Side-chain changes in a nanobody against a Bacteroidota response regulator

The starting design is a 114-residue nanobody modelled with all three CDR loops against a largely helical face of a Bacteroidota response regulator, possibly a single domain of that protein. All structures and outcomes here are computed, not measured.

Target: MNENNFPNILIAEDVESNFLYLKAVLSKLNATVFWAKNGLEAVAICNPENAIDLVLMDLQMPEMNGYEATLALKKKYPELPIIAQTAFAMSDDREKAMDVGCDDYLAKPIKSKDLLFVVGKFIKF

Starting nanobody: QVQLVESGGGLVQVGGSLRLSCVVSGSIPSIYAMGWYRQAPGKRREMVADIISEGYIEYAGSVKGRFTISRDNAKKTSYLQMNNVKPEDTGVYYCRLHGKNSYWGQGTQVTVSS

Predicted structure:
């Protein structure tokens, strides 16, 4: 029985100010928030002990780490919701996100209402 | 719409080497991973090696240090270099391409003889 089981949400984001903004918005869900600064950290943090329920994956980290991390995570955890964070102006980023198996995406700049709505599709709160 | 063709399988002596190739054709996604899996008789198919990029390569513990996966994106080809093979490496080796969807080759038999 787990009456205090809040969602475990991983934010993969290399820019601290962006991470802090997303964390502040998600605080309304009483989520336990994990921070990965690159794709390798994201894969490592998604382990059975942390029991991650959802990943917000910045695909625009300085290399293709977000796309590569999504491929790696979906191989291990096909049902793990991964929501891409992508630049609005780059239409091929949306296609690439779908190609690697992202479940949804959010165009930057991410509005708090949009973040909560998209997360709410995958996490009951 | 994606086809994978493995080659390079066959009989190899214990301690020997073998190189498997997998050529991919068709409607290939822009970003994808390549992998090699194997199935021994009476056993489940298991991951042997997987490559997304030079920074994202994974090996099964039983083959680490002996097998090397690589890919040539221009040729749409993945390679599995099998060195110092053991009897336990006997099985059908399958190439996999994965992203949103998974595609498999028909497999190539590797038999390690003592």

Numbering is sequential along each chain and follows no antibody scheme. In CDR1, P29 and S30 meet target D99, while I31 lies against target Y67, K96 and V100. In CDR2, I52 rests on target E68, L71 and A72, S53 hydrogen-bonds to target E68, and D50 and E58 form salt bridges with target K75. CDR3 contributes H98 and K100. Each trial alters the template, meaning the best design so far, and is compared with it.

Trial 1. H98F replaces a CDR3 histidine that lies against target K75. Were the binder to take on this change, the predicted result would be improved binding. F98 touches the same lysine, and its nonpolar ring may better suit that residue's hydrocarbon stem. H98F enters the template.

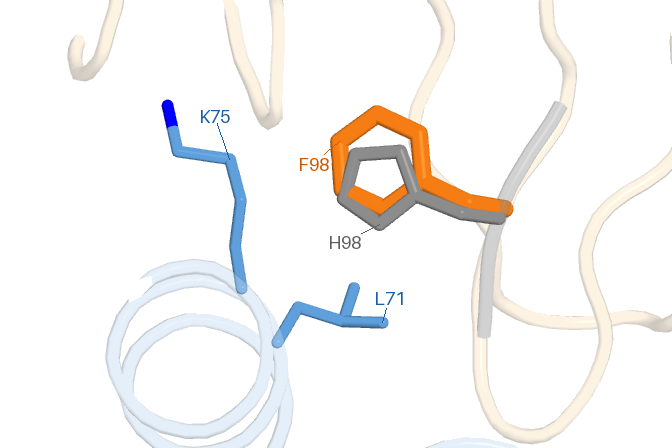
H98F beside target L71 and K75, with the old side chain gray, the new one orange and target residues blue. Dashes in these pictures mark polar contacts in a single prediction; the description keeps to bonds found in a majority of the models.

Trial 2. G55S changes a CDR2 glycine with no stable target contact, and K100R a CDR3 lysine whose backbone hydrogen-bonds to that of target D99. With both, the binder is predicted to grip better. S55 also lacks a stable contact, while R100 keeps the backbone bond, leans on target M98 and hydrogen-bonds to its backbone. These additions may help, but the changes cannot be credited separately. Both are carried forward.

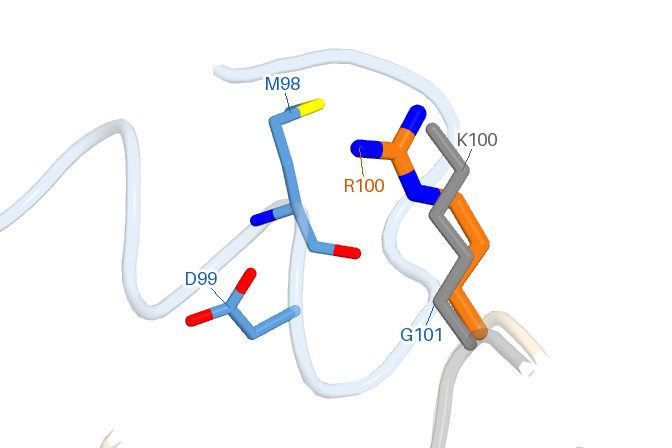
K100R with target M98, D99 and G101.

Trial 3. I52Y alters the isoleucine on target E68, L71 and A72, and R100I the arginine bonded to target M98 and D99. Together they sharply lower predicted affinity. Y52 loses target E68, and I100 keeps target D99 but loses M98. The binder's P29 contact and E58 salt bridge also disappear. The ring may fit poorly, although either change could be responsible. Neither is kept.

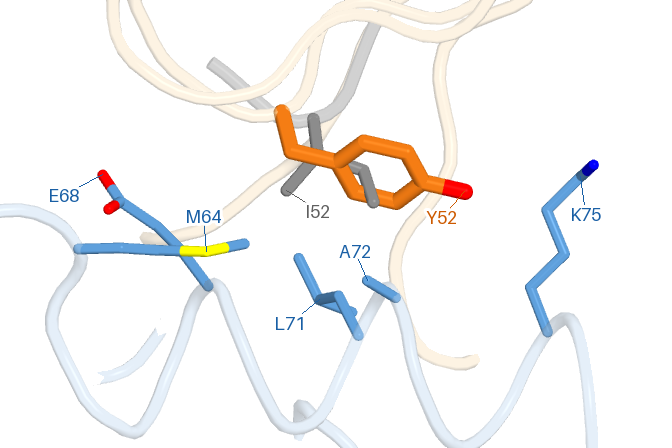
I52Y with target M64, E68, L71, A72 and K75.

Trial 4. I52W puts tryptophan in place of the same isoleucine on target E68, L71 and A72. Applied alone, it yields a far looser binder in the model and is dropped. W52 trades target E68 for K75. Binder E58 switches its salt bridge from target K75 to K76, binder R96 approaches the like-charged K75, and CDR1 loses contacts. The bulky ring probably shifts the whole interface.

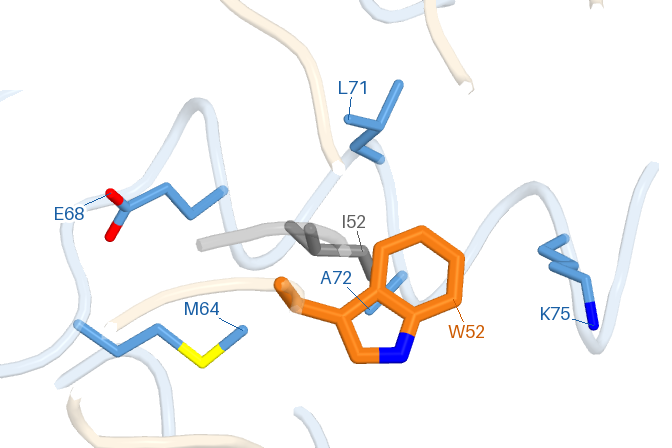
I52W with target M64, E68, L71, A72 and K75.

Trial 5. P29V changes the proline against target D99, and D50Y the aspartate paired with target K75. Were the binder to take on both, a large loss of binding would be expected. The model finds no reliable placement for the variant. Losing the proline's rigidity, the aspartate's charge or both could account for this. The template stands.

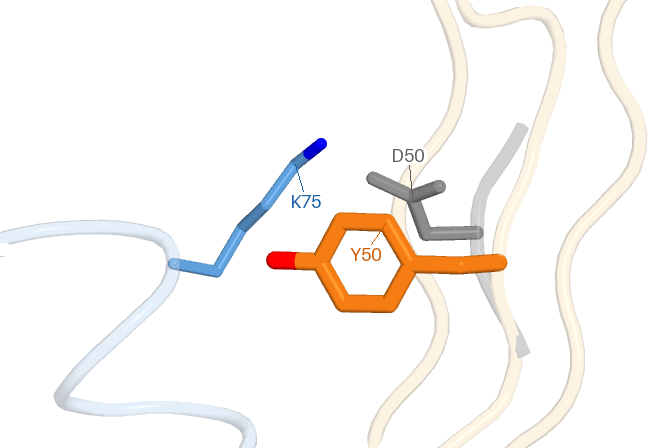
D50Y with target K75.

Trial 6. I52Y is paired with R100V, again replacing the residues that meet target E68, L71 and A72 and target M98 and D99. With these changes, the binder is predicted to grip worse, and neither is kept. Y52 again misses target E68. The new valine touches target D99 and V100 but not M98, and binder P29 and Y56 each lose a contact. Bulk at position 52 is a plausible cause, though it is not isolated here.

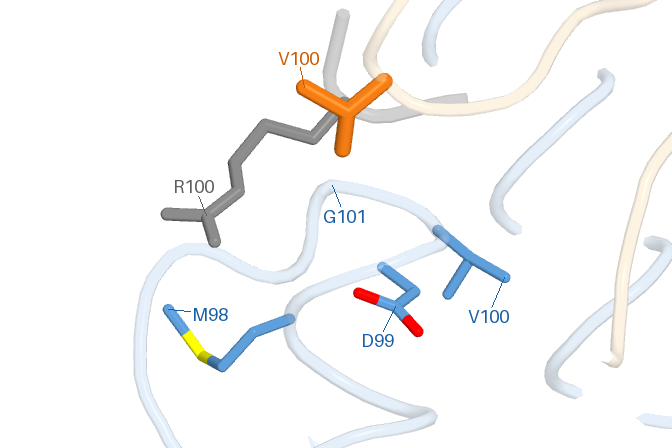
R100V with target M98, D99, V100 and G101.

Trial 7. D50Q replaces the aspartate salt-bridged to target K75 with a longer, neutral amide. The computed effect is a steep fall in affinity, and the change is discarded. No dependable pose emerges. Both variants that lack D50 fare this way, suggesting that a short acidic side chain helps anchor the binder at this lysine.

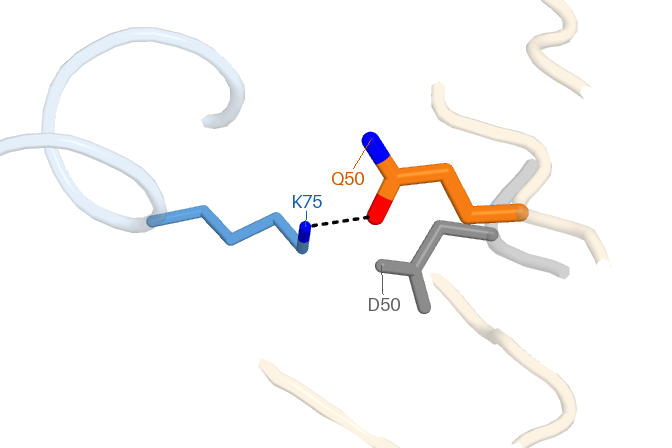
D50Q with target K75.

Trial 8. E58D shortens the other acid paired with target K75, and G99S alters a CDR3 glycine that grazes target L71, D99 and V100. The pair yields a binder predicted to be about equivalent to the template. D58 keeps the salt bridge, so charge may matter more than length there, and S99 remains marginal. Binder S55 and R100 gain hydrogen bonds to the target backbone, while P29 and R100 lose packing. Neither change is adopted.

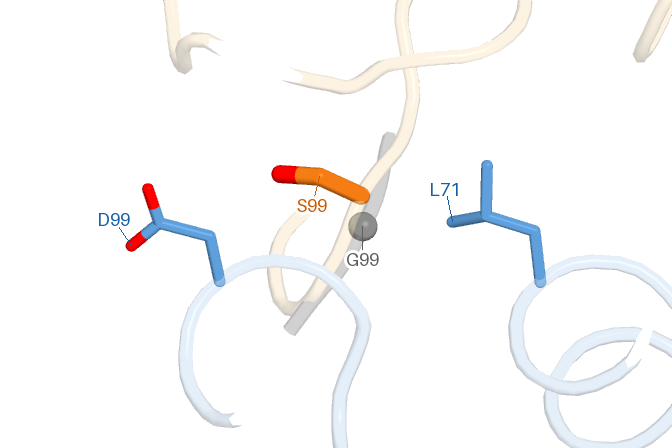
G99S with target L71 and D99.

Trial 9. S30Y enlarges a CDR1 serine that, in the template, only brushes target K96 and D99. Were the binder to take it on, predicted binding would be essentially unchanged. Y30 lies against target D92, E95 and K96, and its backbone hydrogen-bonds to target D99, while binder Y56 loses target V43. Extra contact with this charged, probably exposed patch seems to be worth little. S30 stays.

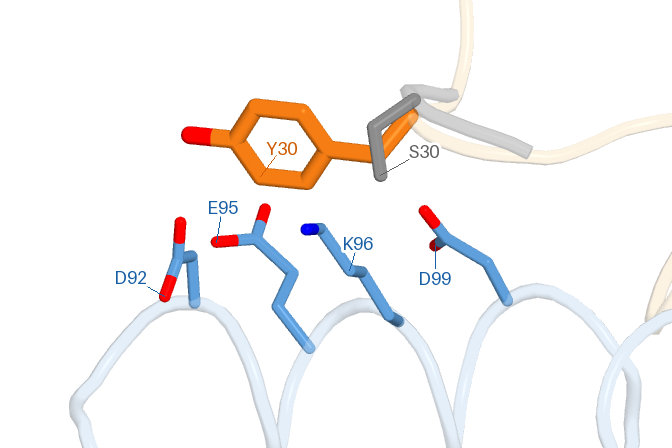
S30Y with target D92, E95, K96 and D99.

Trial 10. G99T changes the glycine that grazes target L71, D99 and V100. With it, the binder is predicted to grip better. T99 has only faint contact with target L71 and D99. Binder S55 gains a hydrogen bond to the backbone of target E63, but that also appeared in trial 8 without benefit. The contacts thus leave the gain unexplained, although a branched residue might steady CDR3. G99T joins the template.

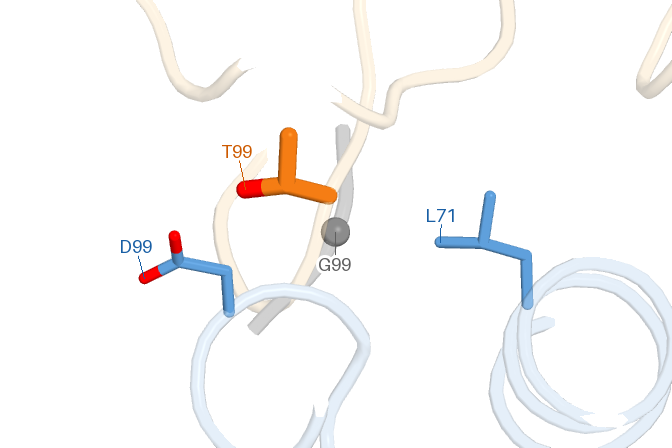
G99T with target L71 and D99.

Trial 11. I52T puts a smaller, more polar residue at the position covering target E68, L71 and A72. This greatly lowers predicted affinity and is not kept. The variant has no well-defined pose. Threonine retains isoleucine's branching but probably offers too little nonpolar surface for this patch.

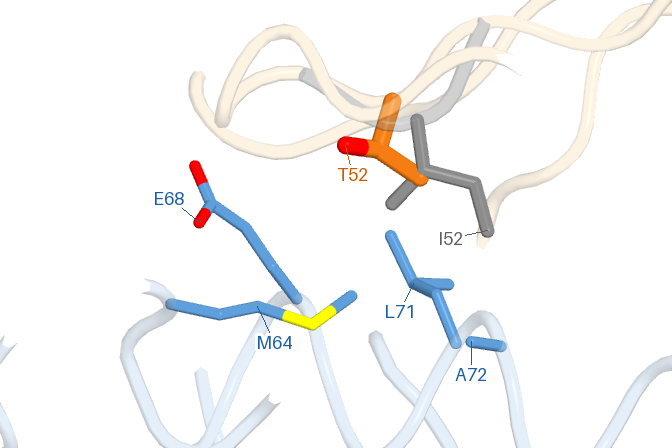
I52T laid onto the earlier design's pose, with target M64, E68, L71 and A72.

Trial 12. P29F exchanges the CDR1 proline on target D99 for an aromatic residue. It yields a much looser binder by prediction, so P29 stays. The model cannot place the variant with confidence. Proline restricts the backbone, and CDR1 may depend on that restraint.

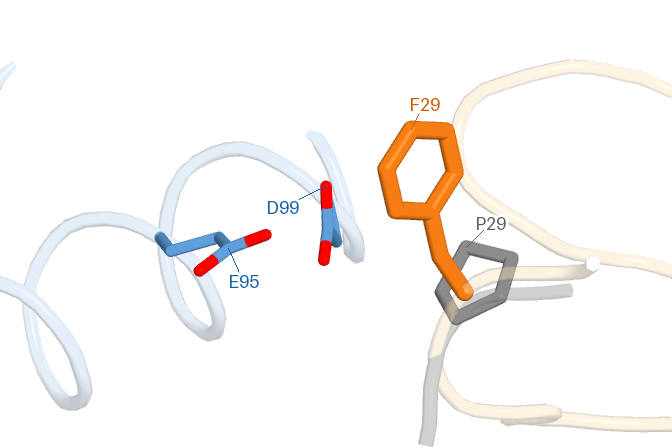
P29F laid onto the earlier design's pose, with target E95 and D99.

Trial 13. P29K puts a positive charge where the proline meets the acidic target D99. Were the binder to take it on, the expected result would be a large loss of binding. Again no reliable pose is found, despite the possible charge pairing. All three replacements at position 29 are consistent with a need for proline's shape, and the template keeps it.

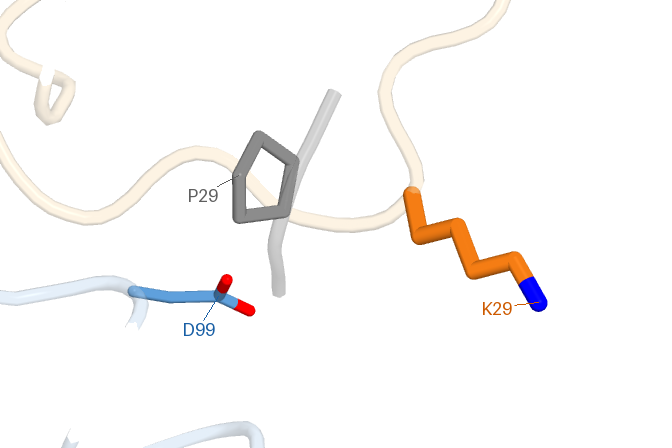
P29K laid onto the earlier design's pose, with target D99.

Trial 14. Y56M replaces a CDR2 tyrosine that spans target L40, V43, M64 and A72. With methionine, the binder is predicted to grip worse. M56 keeps only L40 of these, shifting toward target G39, E68 and A69, and binder S55 loses its bond to target E63. A broad ring likely covers this hydrophobic patch better than a flexible chain. Y56 stays.

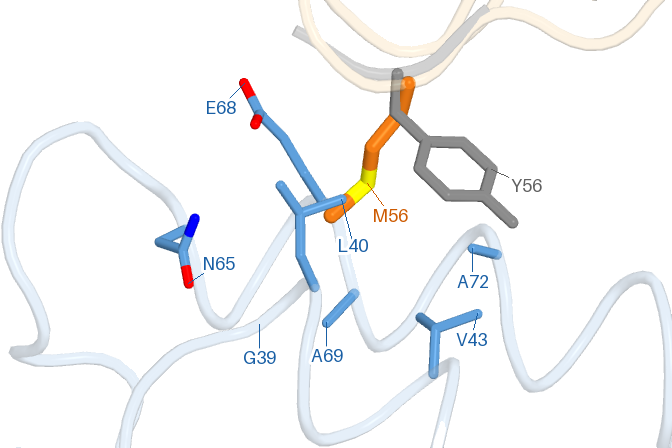
Y56M with target G39, L40, V43, E68, A69 and A72.

Trial 15. I52N introduces an amide in place of the isoleucine on target E68, L71 and A72. Computed affinity drops steeply, and the change is discarded. No credible pose is obtained. With the tyrosine, tryptophan and threonine variants, this suggests that the site needs both nonpolar character and moderate size.

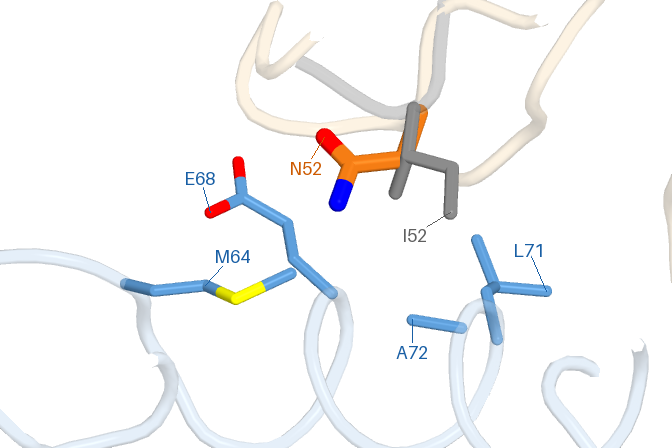
I52N laid onto the earlier design's pose, with target M64, E68, L71 and A72.

Trial 16. R96Y changes a CDR3 arginine at the edge of contact with target K75. It yields a looser binder in the model and is not adopted. Y96 packs against that lysine, and binder Y37 and F98 gain contacts nearby, but binder I31, S53 and S55 lose theirs with target K96, E68 and E63, respectively. The ring may tilt the binder toward K75 at the expense of the other loops.

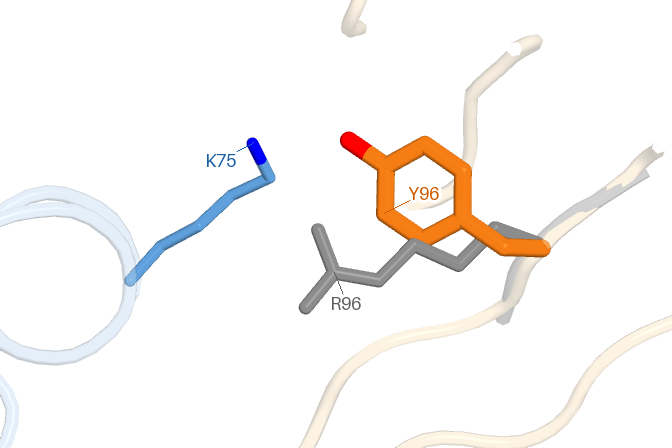
R96Y with target K75.

Trial 17. R100K restores lysine where arginine hydrogen-bonds to the backbones of target M98 and D99 and touches target G101. Were the binder to take it on, predicted binding would be about the same. K100 keeps the bond to target D99 but loses M98 and G101, and binder P29 and F98 each lose a contact. Arginine's extra contacts therefore seem dispensable here, which cautions against crediting them for trial 2. The template keeps R100.

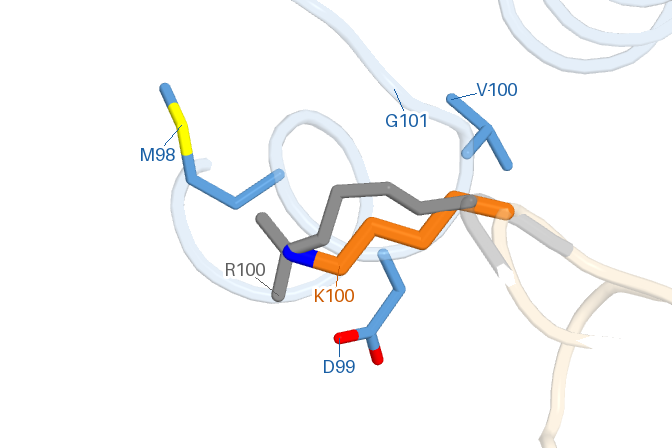
R100K with target M98, D99, V100 and G101.

The best design is the template from trial 10, carrying G55S, H98F, G99T and K100R. It is predicted to bind far better than the start, with moderate confidence in the modelled interface.

Final nanobody: QVQLVESGGGLVQVGGSLRLSCVVSGSIPSIYAMGWYRQAPGKRREMVADIISESYIEYAGSVKGRFTISRDNAKKTSYLQMNNVKPEDTGVYYCRLFTRNSYWGQGTQVTVSS

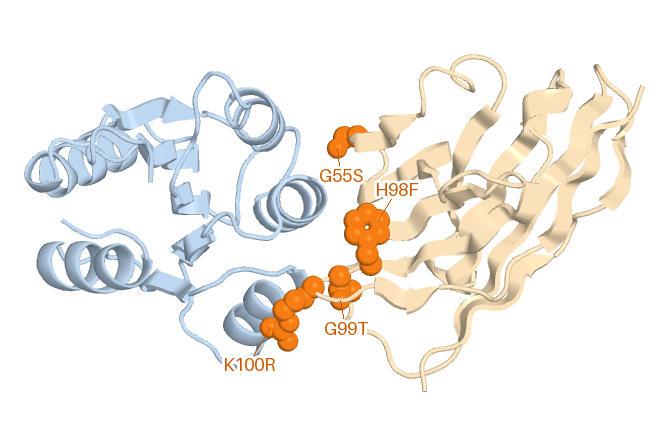
The final complex, with the target pale blue, the binder pale orange and side chains that differ from the start as orange spheres.

Against this target, the predictions favor a medium-sized hydrophobic side chain, isoleucine, at binder position 52 over target L71 and A72, and tyrosine at 56 across target L40, V43 and M64. Around target K75 they favor aspartate at 50 and phenylalanine at 98, with either acid tolerated at 58. Near target D99 they favor proline at 29, threonine at 99 and a backbone hydrogen bond from 100, where arginine and lysine serve about equally. They argue against aromatic or small polar residues at 52, removing the charge at 50, replacing P29, methionine at 56 and tyrosine at 96. Added contact alone, as with tyrosine at 30, brings no predicted gain.